Comparing nanobody variants against ribosomal protein S23

The target is a bacterial protein annotated as 30S ribosomal protein S23: MNVKVIKSYRDLIVWQKAHALGKKVIEICSKFPNIEEARIIKKQFIRAATSIPANIAEGYGGNKGRVFQNSLTIARRETTETDYWLLLSYELGYISHVSIKIFID

The starting binder is a nanobody: QVQLQESGGGLVQPGGSLRLSCAASGFTSYTYKDSWVRQAPGEGREWVSSIYRIVDDTYYADSVKGRFTIARDNVKNTLYLLMDSLKSDDTAVYYCARQGLFLPEESWGQGTQVTVSS

The two are predicted to dock like this:
């Protein structure tokens, strides 16, 4: 029986999805208006989104047990925060209906 | 974790109407997609309709367009499927499902039986 060996956090599906999400958030934020409020929200949105794959990668590099589980818990909290910033950004009109449709899928 | 519970199924004659409900409790996310999926006896699951929380967009399988309407009540945290002009081919167990846009896991209800029989 052949067993696939995971050699790096880059082989983790959860990391791959999180990394792609971070890139999508950066792209959609590039379309925000150039006003102070939007810049503040953009920073929080990007920080939260990019922290997801960063925490997964960091946790994978440590001890696989409790340290990794704690890093995944942090990543899940950052995912919830990213979700909030998406909602807020859309409700404020920083993300168009066309743009949100592309972001969804 | 969100928990989903369907209700409103039953026996109805062809041409009749039913309203299915899916009550949600617990927390999923702010930007979720809700779906109705049905399974007829001996068949695989068939997607019926979806609605996103963040946008008003609704989507329907071709087999139900013009007859079914998906709706939600955000105050009651309840998803609905309004089924009109029912046909015998609509006989199935109807499930609701919720998936956050960023989380891979889906939550499913237990299903409610709809039977369309003359």
């Amino acid at each position: 029986m052949n067993v696939k060996v995971i050699k790096s956090y880059r082989d983790l599906i959860v990391w791959q999805k999180a990394h792609a999400l971070g890139k999508k958030v950066i792209e959609i934020c590039s379309k925000f208006p150039n006003i102070e409020e939007a810049r503040i929200i953009k920073k929080q949105f990007i920080r939260a989104a990019t922290s997801i794959p960063a925490n997964i990668a960091e946790g994978y590099g440590g001890n696989k047990g409790r340290v990794f589980q704690n890093s995944l818990t942090i990543a899940r909290r950052e995912t919830t925060e990213t979700d909030y910033w998406l909602l807020l950004s859309y409700e404020l009109g920083y993300i168009s209906h066309v743009s949100i449709k592309i972001f969804i899928d | 974790q969100v928990q989903l519970q369907e209700s409103g199924g039953g026996l109805v004659q062809p041409g009749g109407s039913l309203r299915l409900s899916c009550a949600a409790s617990g927390f999923t996310s702010y930007t979720y997609k809700d779906s109705w999926v049905r399974q007829a006896p001996g068949e695989g699951r068939e997607w019926v309709s979806s609605i996103y929380r963040i946008v008003d967009d609704t989507y329907y399988a071709d087999s139900v367009k013009g007859r079914f309407t998906i709706a939600r009540d955000n105050v009651k945290n309840t998803l609905y499927l309004l089924m009109d002009s029912l046909k015998s081919d609509d006989t199935a167990v109807y499930y609701c499902a919720r998936q956050g846009l960023f989380l891979p896991e889906e939550s499913w209800g237990q299903g409610t039986q709809v039977t369309v029989s003359s």

The site is mostly helical. Target Asp83 lies at its heart, among the hydrophobic Tyr84, Leu86 and Leu87, with the positively charged Arg76 and Lys101 farther out. All three of the nanobody's binding loops, CDR1, CDR2 and CDR3, reach this surface. Residues are numbered sequentially along each chain, not by an antibody scheme.

The structures here are computer models, so every effect on binding is a prediction rather than a measurement. Each variant is compared with its parent, the best design up to that point.

Binder Pro104, in CDR3, only grazes target Lys17. What happens with P104G?

Prediction: affinity falls, and the variant cannot be placed reliably on the target. So light a contact hardly explains the loss, but proline may hold the loop in a useful shape that flexible glycine cannot maintain.

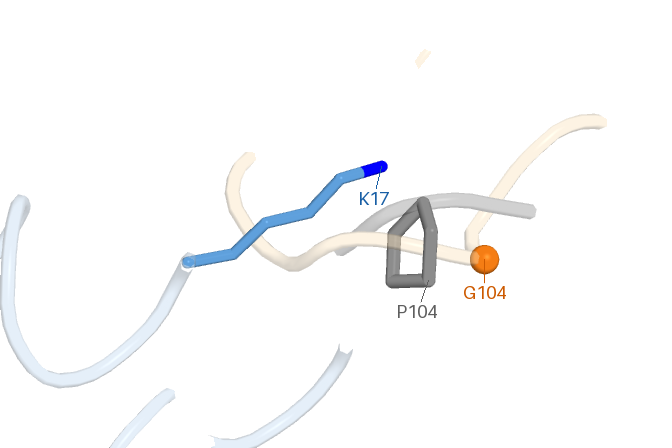
P104G overlaid on the parent's pose near target Lys17, with the old side chain in gray, the new in orange and target residues in blue. Only one of the repeated predictions is pictured each time, with dashes for its possible hydrogen bonds; the discussion ignores those that don't recur across predictions.

Also in CDR3, Phe102 rests against target Leu21, Thr79, Asp83, Leu86 and Phe103, while binder Leu103 meets Thr79. How do F102Y and L103Y fare together?

Prediction: affinity falls sharply, with no dependable pose. Tyrosine may bury an unpaired hydroxyl at 102 or crowd the interface at 103, but the pair does not separate these possibilities.

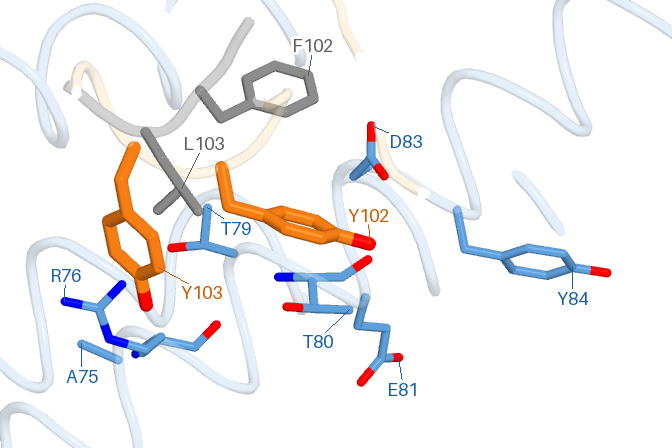
F102Y and L103Y overlaid on the parent's pose, with target residues including Arg76, Thr79, Thr80 and Asp83.

What does F102L alone do, replacing the ring that lies against that same target patch?

Prediction: affinity rises, and this variant becomes the parent. Leu102 sits against target Thr82 and Asp83, while binder Thr31 loses touch with target Leu86. The contacts do not make the gain obvious, though a smaller, branched side chain may fit the helix more comfortably.

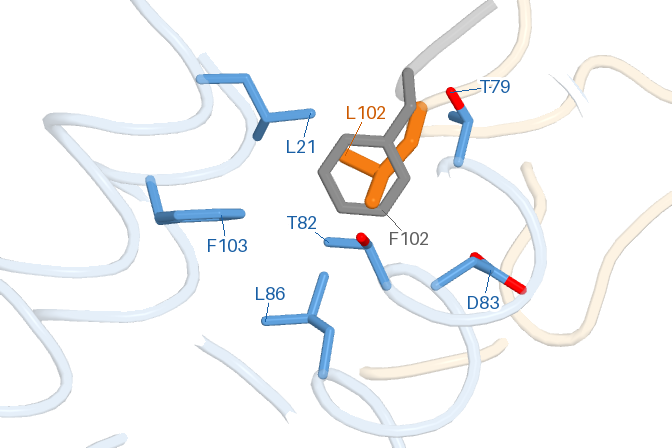
F102L among target Leu21, Thr79, Thr82, Asp83, Leu86 and Phe103.

In CDR1, Tyr30 covers target Thr80, Asp83, Tyr84 and Leu87 and makes a backbone hydrogen bond to Asp83. In CDR2, Ile54 nestles among target Leu86, Leu87, Tyr90 and Ile100. What follows from Y30S with I54F?

Prediction: a large fall in affinity, and no clear binding pose. Serine removes a broad ring, and phenylalanine may be too bulky for the space isoleucine fills. Either change could contribute.

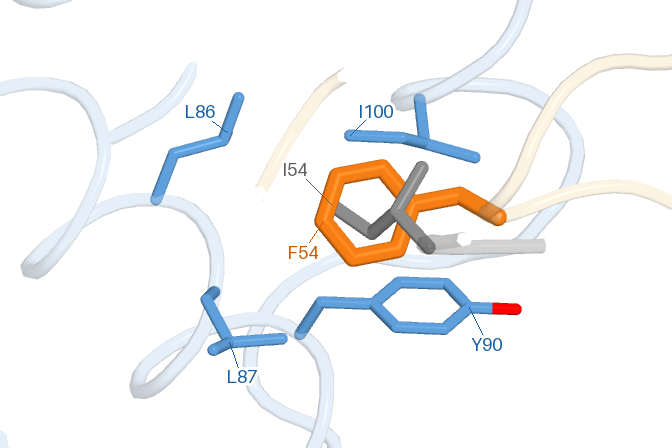
I54F with target Leu86, Leu87, Tyr90 and Ile100.

And Y30S by itself, exchanging the ring that spans target Thr80 to Leu87 for a small polar group?

Prediction: affinity falls, though less than with the pair, which suggests that I54F adds its own cost. Ser30 keeps the backbone bond and adds another hydrogen bond to target Asp83, and binder Pro104 settles against target Lys17. These gains apparently cannot repay the loss of the ring's packing and of binder Thr31's contact with target Leu87.

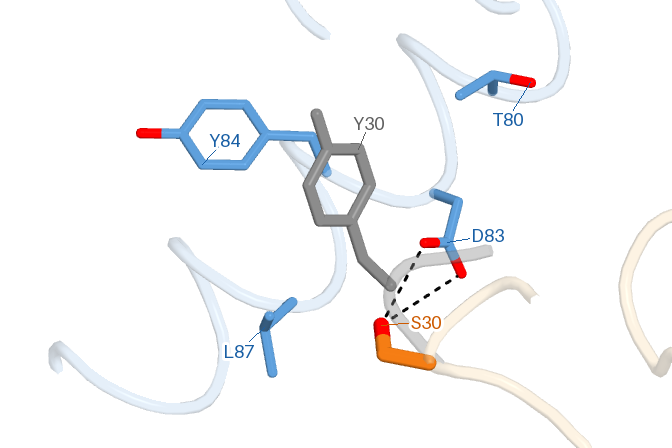
Y30S beside target Thr80, Asp83, Tyr84 and Leu87.

Asp57, in CDR2, forms a hydrogen bond with target His97 and a salt bridge with target Lys101. What is the effect of D57I?

Prediction: affinity drops steeply. Ile57 touches Lys101 but can make neither polar interaction. New contacts from binder Thr31 to target Leu86 and from binder Val55 to target Tyr90 do not compensate, so the carboxylate probably matters more than extra packing.

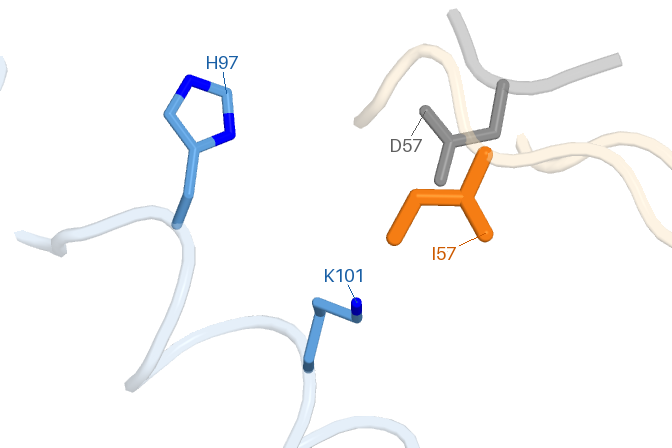
D57I with target His97 and Lys101.

Back at binder Tyr30, which lies over target Asp83 and its neighbors, what if Y30G removes the side chain entirely?

Prediction: affinity falls. Gly30 makes only glancing contact with Asp83, and binder Phe27 leaves target Thr80, although binder Val55 picks up target Tyr90. As with serine, the missing ring is the likely cause.

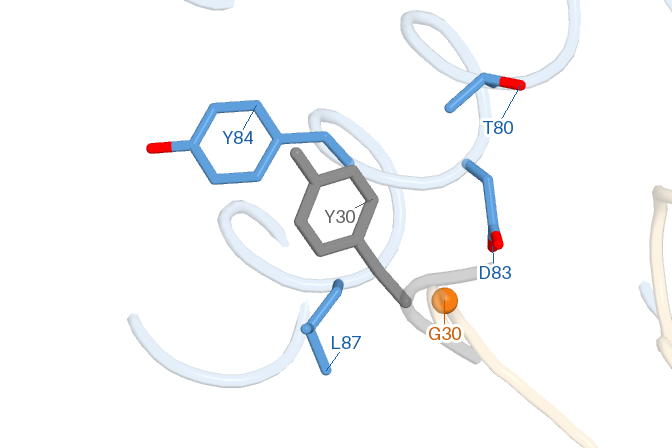
Y30G near target Thr80, Asp83, Tyr84 and Leu87.

How does that same stretch of target helix respond to Y30D, with an acid in place of the ring?

Prediction: affinity falls a long way, and the pose is uncertain. Beyond losing the ring, the binder would bring a negative charge close to target Asp83. Repulsion could explain why aspartate fares worse than serine or glycine.

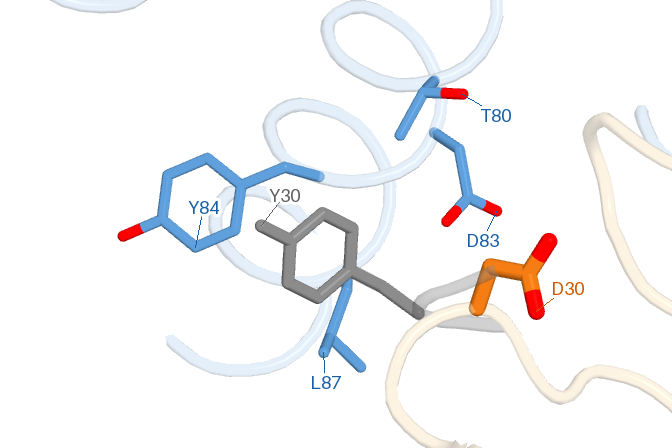
Y30D overlaid on the parent's pose beside target Thr80, Asp83, Tyr84 and Leu87.

Binder Ile54 occupies the hydrophobic patch around target Leu86 and Tyr90, and binder Leu102 contacts target Thr82 and Asp83. What comes of I54K with L102Y?

Prediction: affinity is far below the parent's, and no convincing pose emerges. Lysine would put a charge in oily surroundings, and tyrosine would return a large ring to 102. Both are plausible costs, but neither is isolated here.

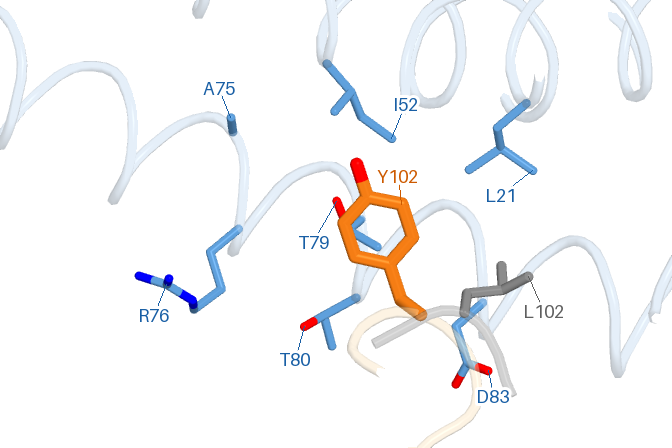
L102Y overlaid on the parent's pose, with target residues including Leu21, Arg76, Thr79 and Asp83.

With binder Tyr30 lying along the helix at target Asp83, and binder Asp57 engaging target His97 and Lys101, what do Y30K and D57Y do together?

Prediction: affinity falls heavily. There is no trustworthy pose to inspect, but giving up both the ring at 30 and the salt bridge at 57 is a likely explanation.

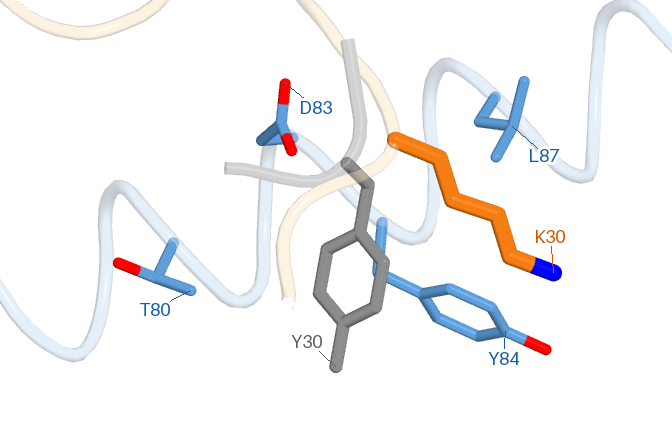
Y30K overlaid on the parent's pose near target Thr80, Asp83, Tyr84 and Leu87.

What about D57S, which gives the binder's partner for target His97 and Lys101 a small, neutral, polar side chain?

Prediction: affinity falls. Ser57 finds no lasting contact with the target. Serine costs less than isoleucine, perhaps because it suits a polar setting better, but neither supplies aspartate's charge.

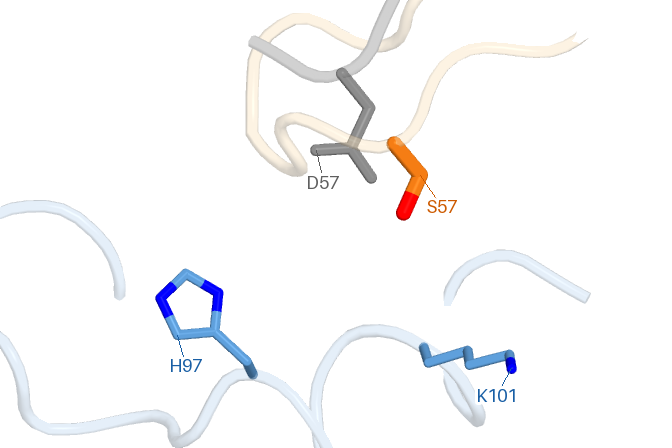
D57S with target His97 and Lys101.

Nearby in CDR2, Val55 leans on target His97 and Ile100. Where does V55G lead?

Prediction: affinity rises, making this the new parent, with F102L retained. Gly55 forms a backbone hydrogen bond to target Tyr90. Binder Thr31 regains target Leu86 and binder Leu102 reaches target Phe103, while binder Phe27 loses target Thr80. Glycine may let the loop adopt a shape that brings its backbone closer to the target.

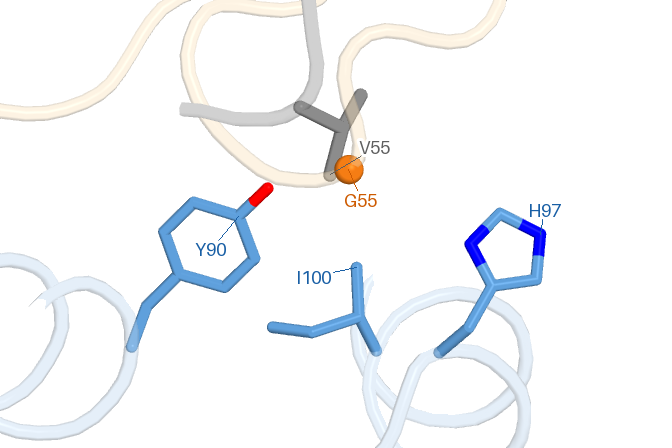
V55G with target Tyr90, His97 and Ile100.

In this parent, Leu102 touches target Leu21, Thr82, Asp83, Leu86 and Phe103. What happens when L102F restores the starting residue?

Prediction: affinity falls. Phe102 reaches much the same patch, with target Thr79 in place of Thr82. Leucine is thus favored in both backgrounds, probably because its shape fits better.

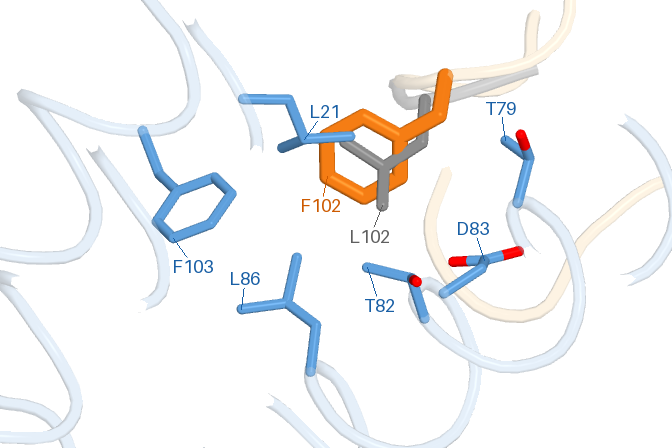
L102F among target Leu21, Thr79, Thr82, Asp83, Leu86 and Phe103.

Glu105, in CDR3, makes a salt bridge with target Arg76. What does shortening it with E105D do?

Prediction: affinity holds about level, and the parent stays. Asp105 keeps the bridge, and binder Gly55 adds a backbone hydrogen bond to target His97. Either acid seems able to reach the long, flexible arginine.

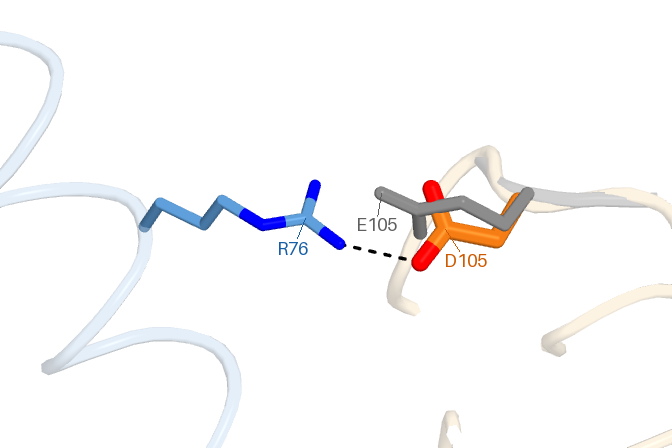
E105D with target Arg76.

Arg53, in CDR2, forms a salt bridge with target Glu91, while binder Leu103 rests on target Thr79. How does the combination of R53N and L103H compare?

Prediction: affinity rises, and both changes pass into the parent. Asn53 gives up the bridge and just brushes target Leu87. His103 keeps the Thr79 contact and adds a hydrogen bond to target Thr80. Binder Tyr30 also gains contact with Thr80, while binder Leu102 loses target Phe103. Histidine plausibly suits these polar threonines, but the gain belongs to the pair.

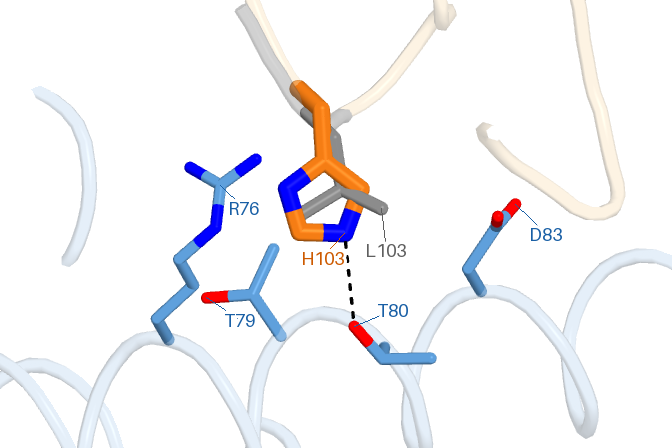
L103H with target Arg76, Thr79, Thr80 and Asp83.

Leu101, in CDR3, lies at the very edge of contact with target Phe103. What is the result of L101I?

Prediction: affinity is essentially unchanged, so the parent keeps leucine. Ile101 sits more fully against Phe103, but trading one similar hydrophobic residue for another apparently matters little here.

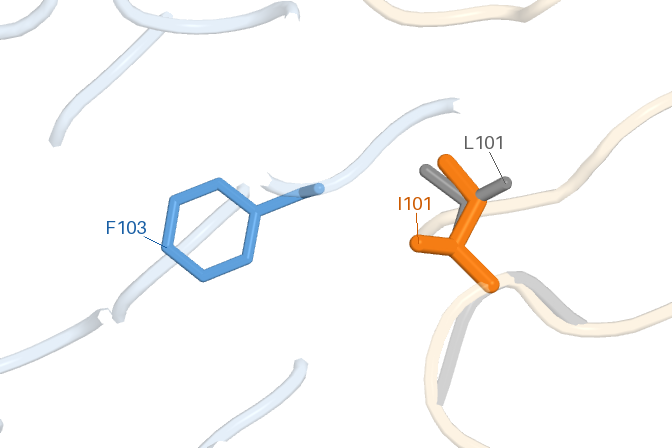
L101I beside target Phe103.

Binder Leu102 now contacts target Leu21, Thr82, Asp83 and Leu86, and binder His103 engages target Thr79 and Thr80. What happens with L102G and H103W?

Prediction: affinity falls sharply, and the binder shifts position. Gly102 has no stable contact, and Trp103 lies against target Val14, Ala75 and Arg76 instead of the threonines. Binder Thr31 gains target Ile100, and binder Tyr52 gains target Lys101 and Asp105. However, binder Tyr30 loses target Thr80, and binder Thr31 and Ile54 both lose target Leu86. Emptying one position while enlarging its neighbor probably unseats CDR3, though the share of each change is unknown.

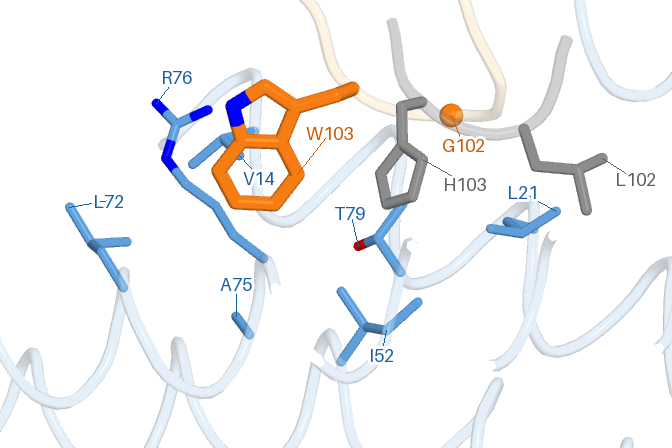
L102G and H103W, with the parent overlaid on the new pose and target residues including Val14, Leu21, Ala75, Arg76 and Thr79.

The best design of the series carries R53N, V55G, F102L and L103H. Its predicted affinity is far above that of the start, and its interface is modeled with confidence.

Its sequence is: QVQLQESGGGLVQPGGSLRLSCAASGFTSYTYKDSWVRQAPGEGREWVSSIYNIGDDTYYADSVKGRFTIARDNVKNTLYLLMDSLKSDDTAVYYCARQGLLHPEESWGQGTQVTVSS

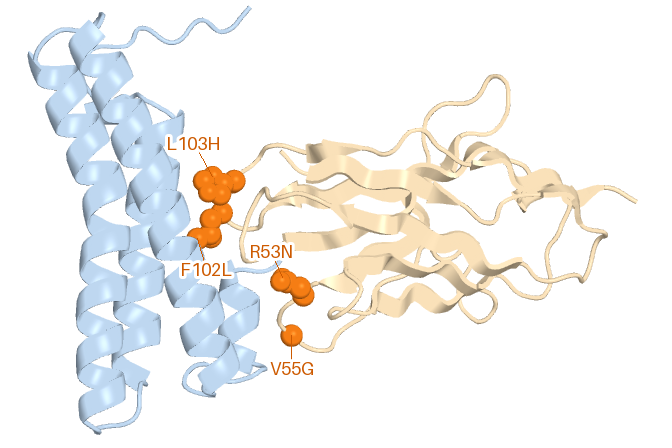
The whole final complex, with the target in pale blue, the binder in pale orange and side chains that differ from the start as orange spheres.

For this target, the predictions favor close packing along the helix around Asp83, with polar partners at the edges. On the binder, that means a tyrosine ring at 30, Thr31 hydrogen bonding to target Asp83, and leucine rather than phenylalanine at 102. Isoleucine appears to suit the hydrophobic patch at 54, although its replacements come only in pairs. Glycine at 55 offers its backbone to target Tyr90, and histidine at 103 is favored together with asparagine at 53. Acids meet the target's positive charges: aspartate at 57 for Lys101, and either glutamate or aspartate at 105 for Arg76.

The predictions argue against small or acidic residues at binder position 30, removing the charge at 57, and exchanging Pro104 for glycine. On the weaker evidence of paired changes, they also disfavor phenylalanine or lysine at 54, tyrosine or glycine at 102, and tyrosine or tryptophan at 103.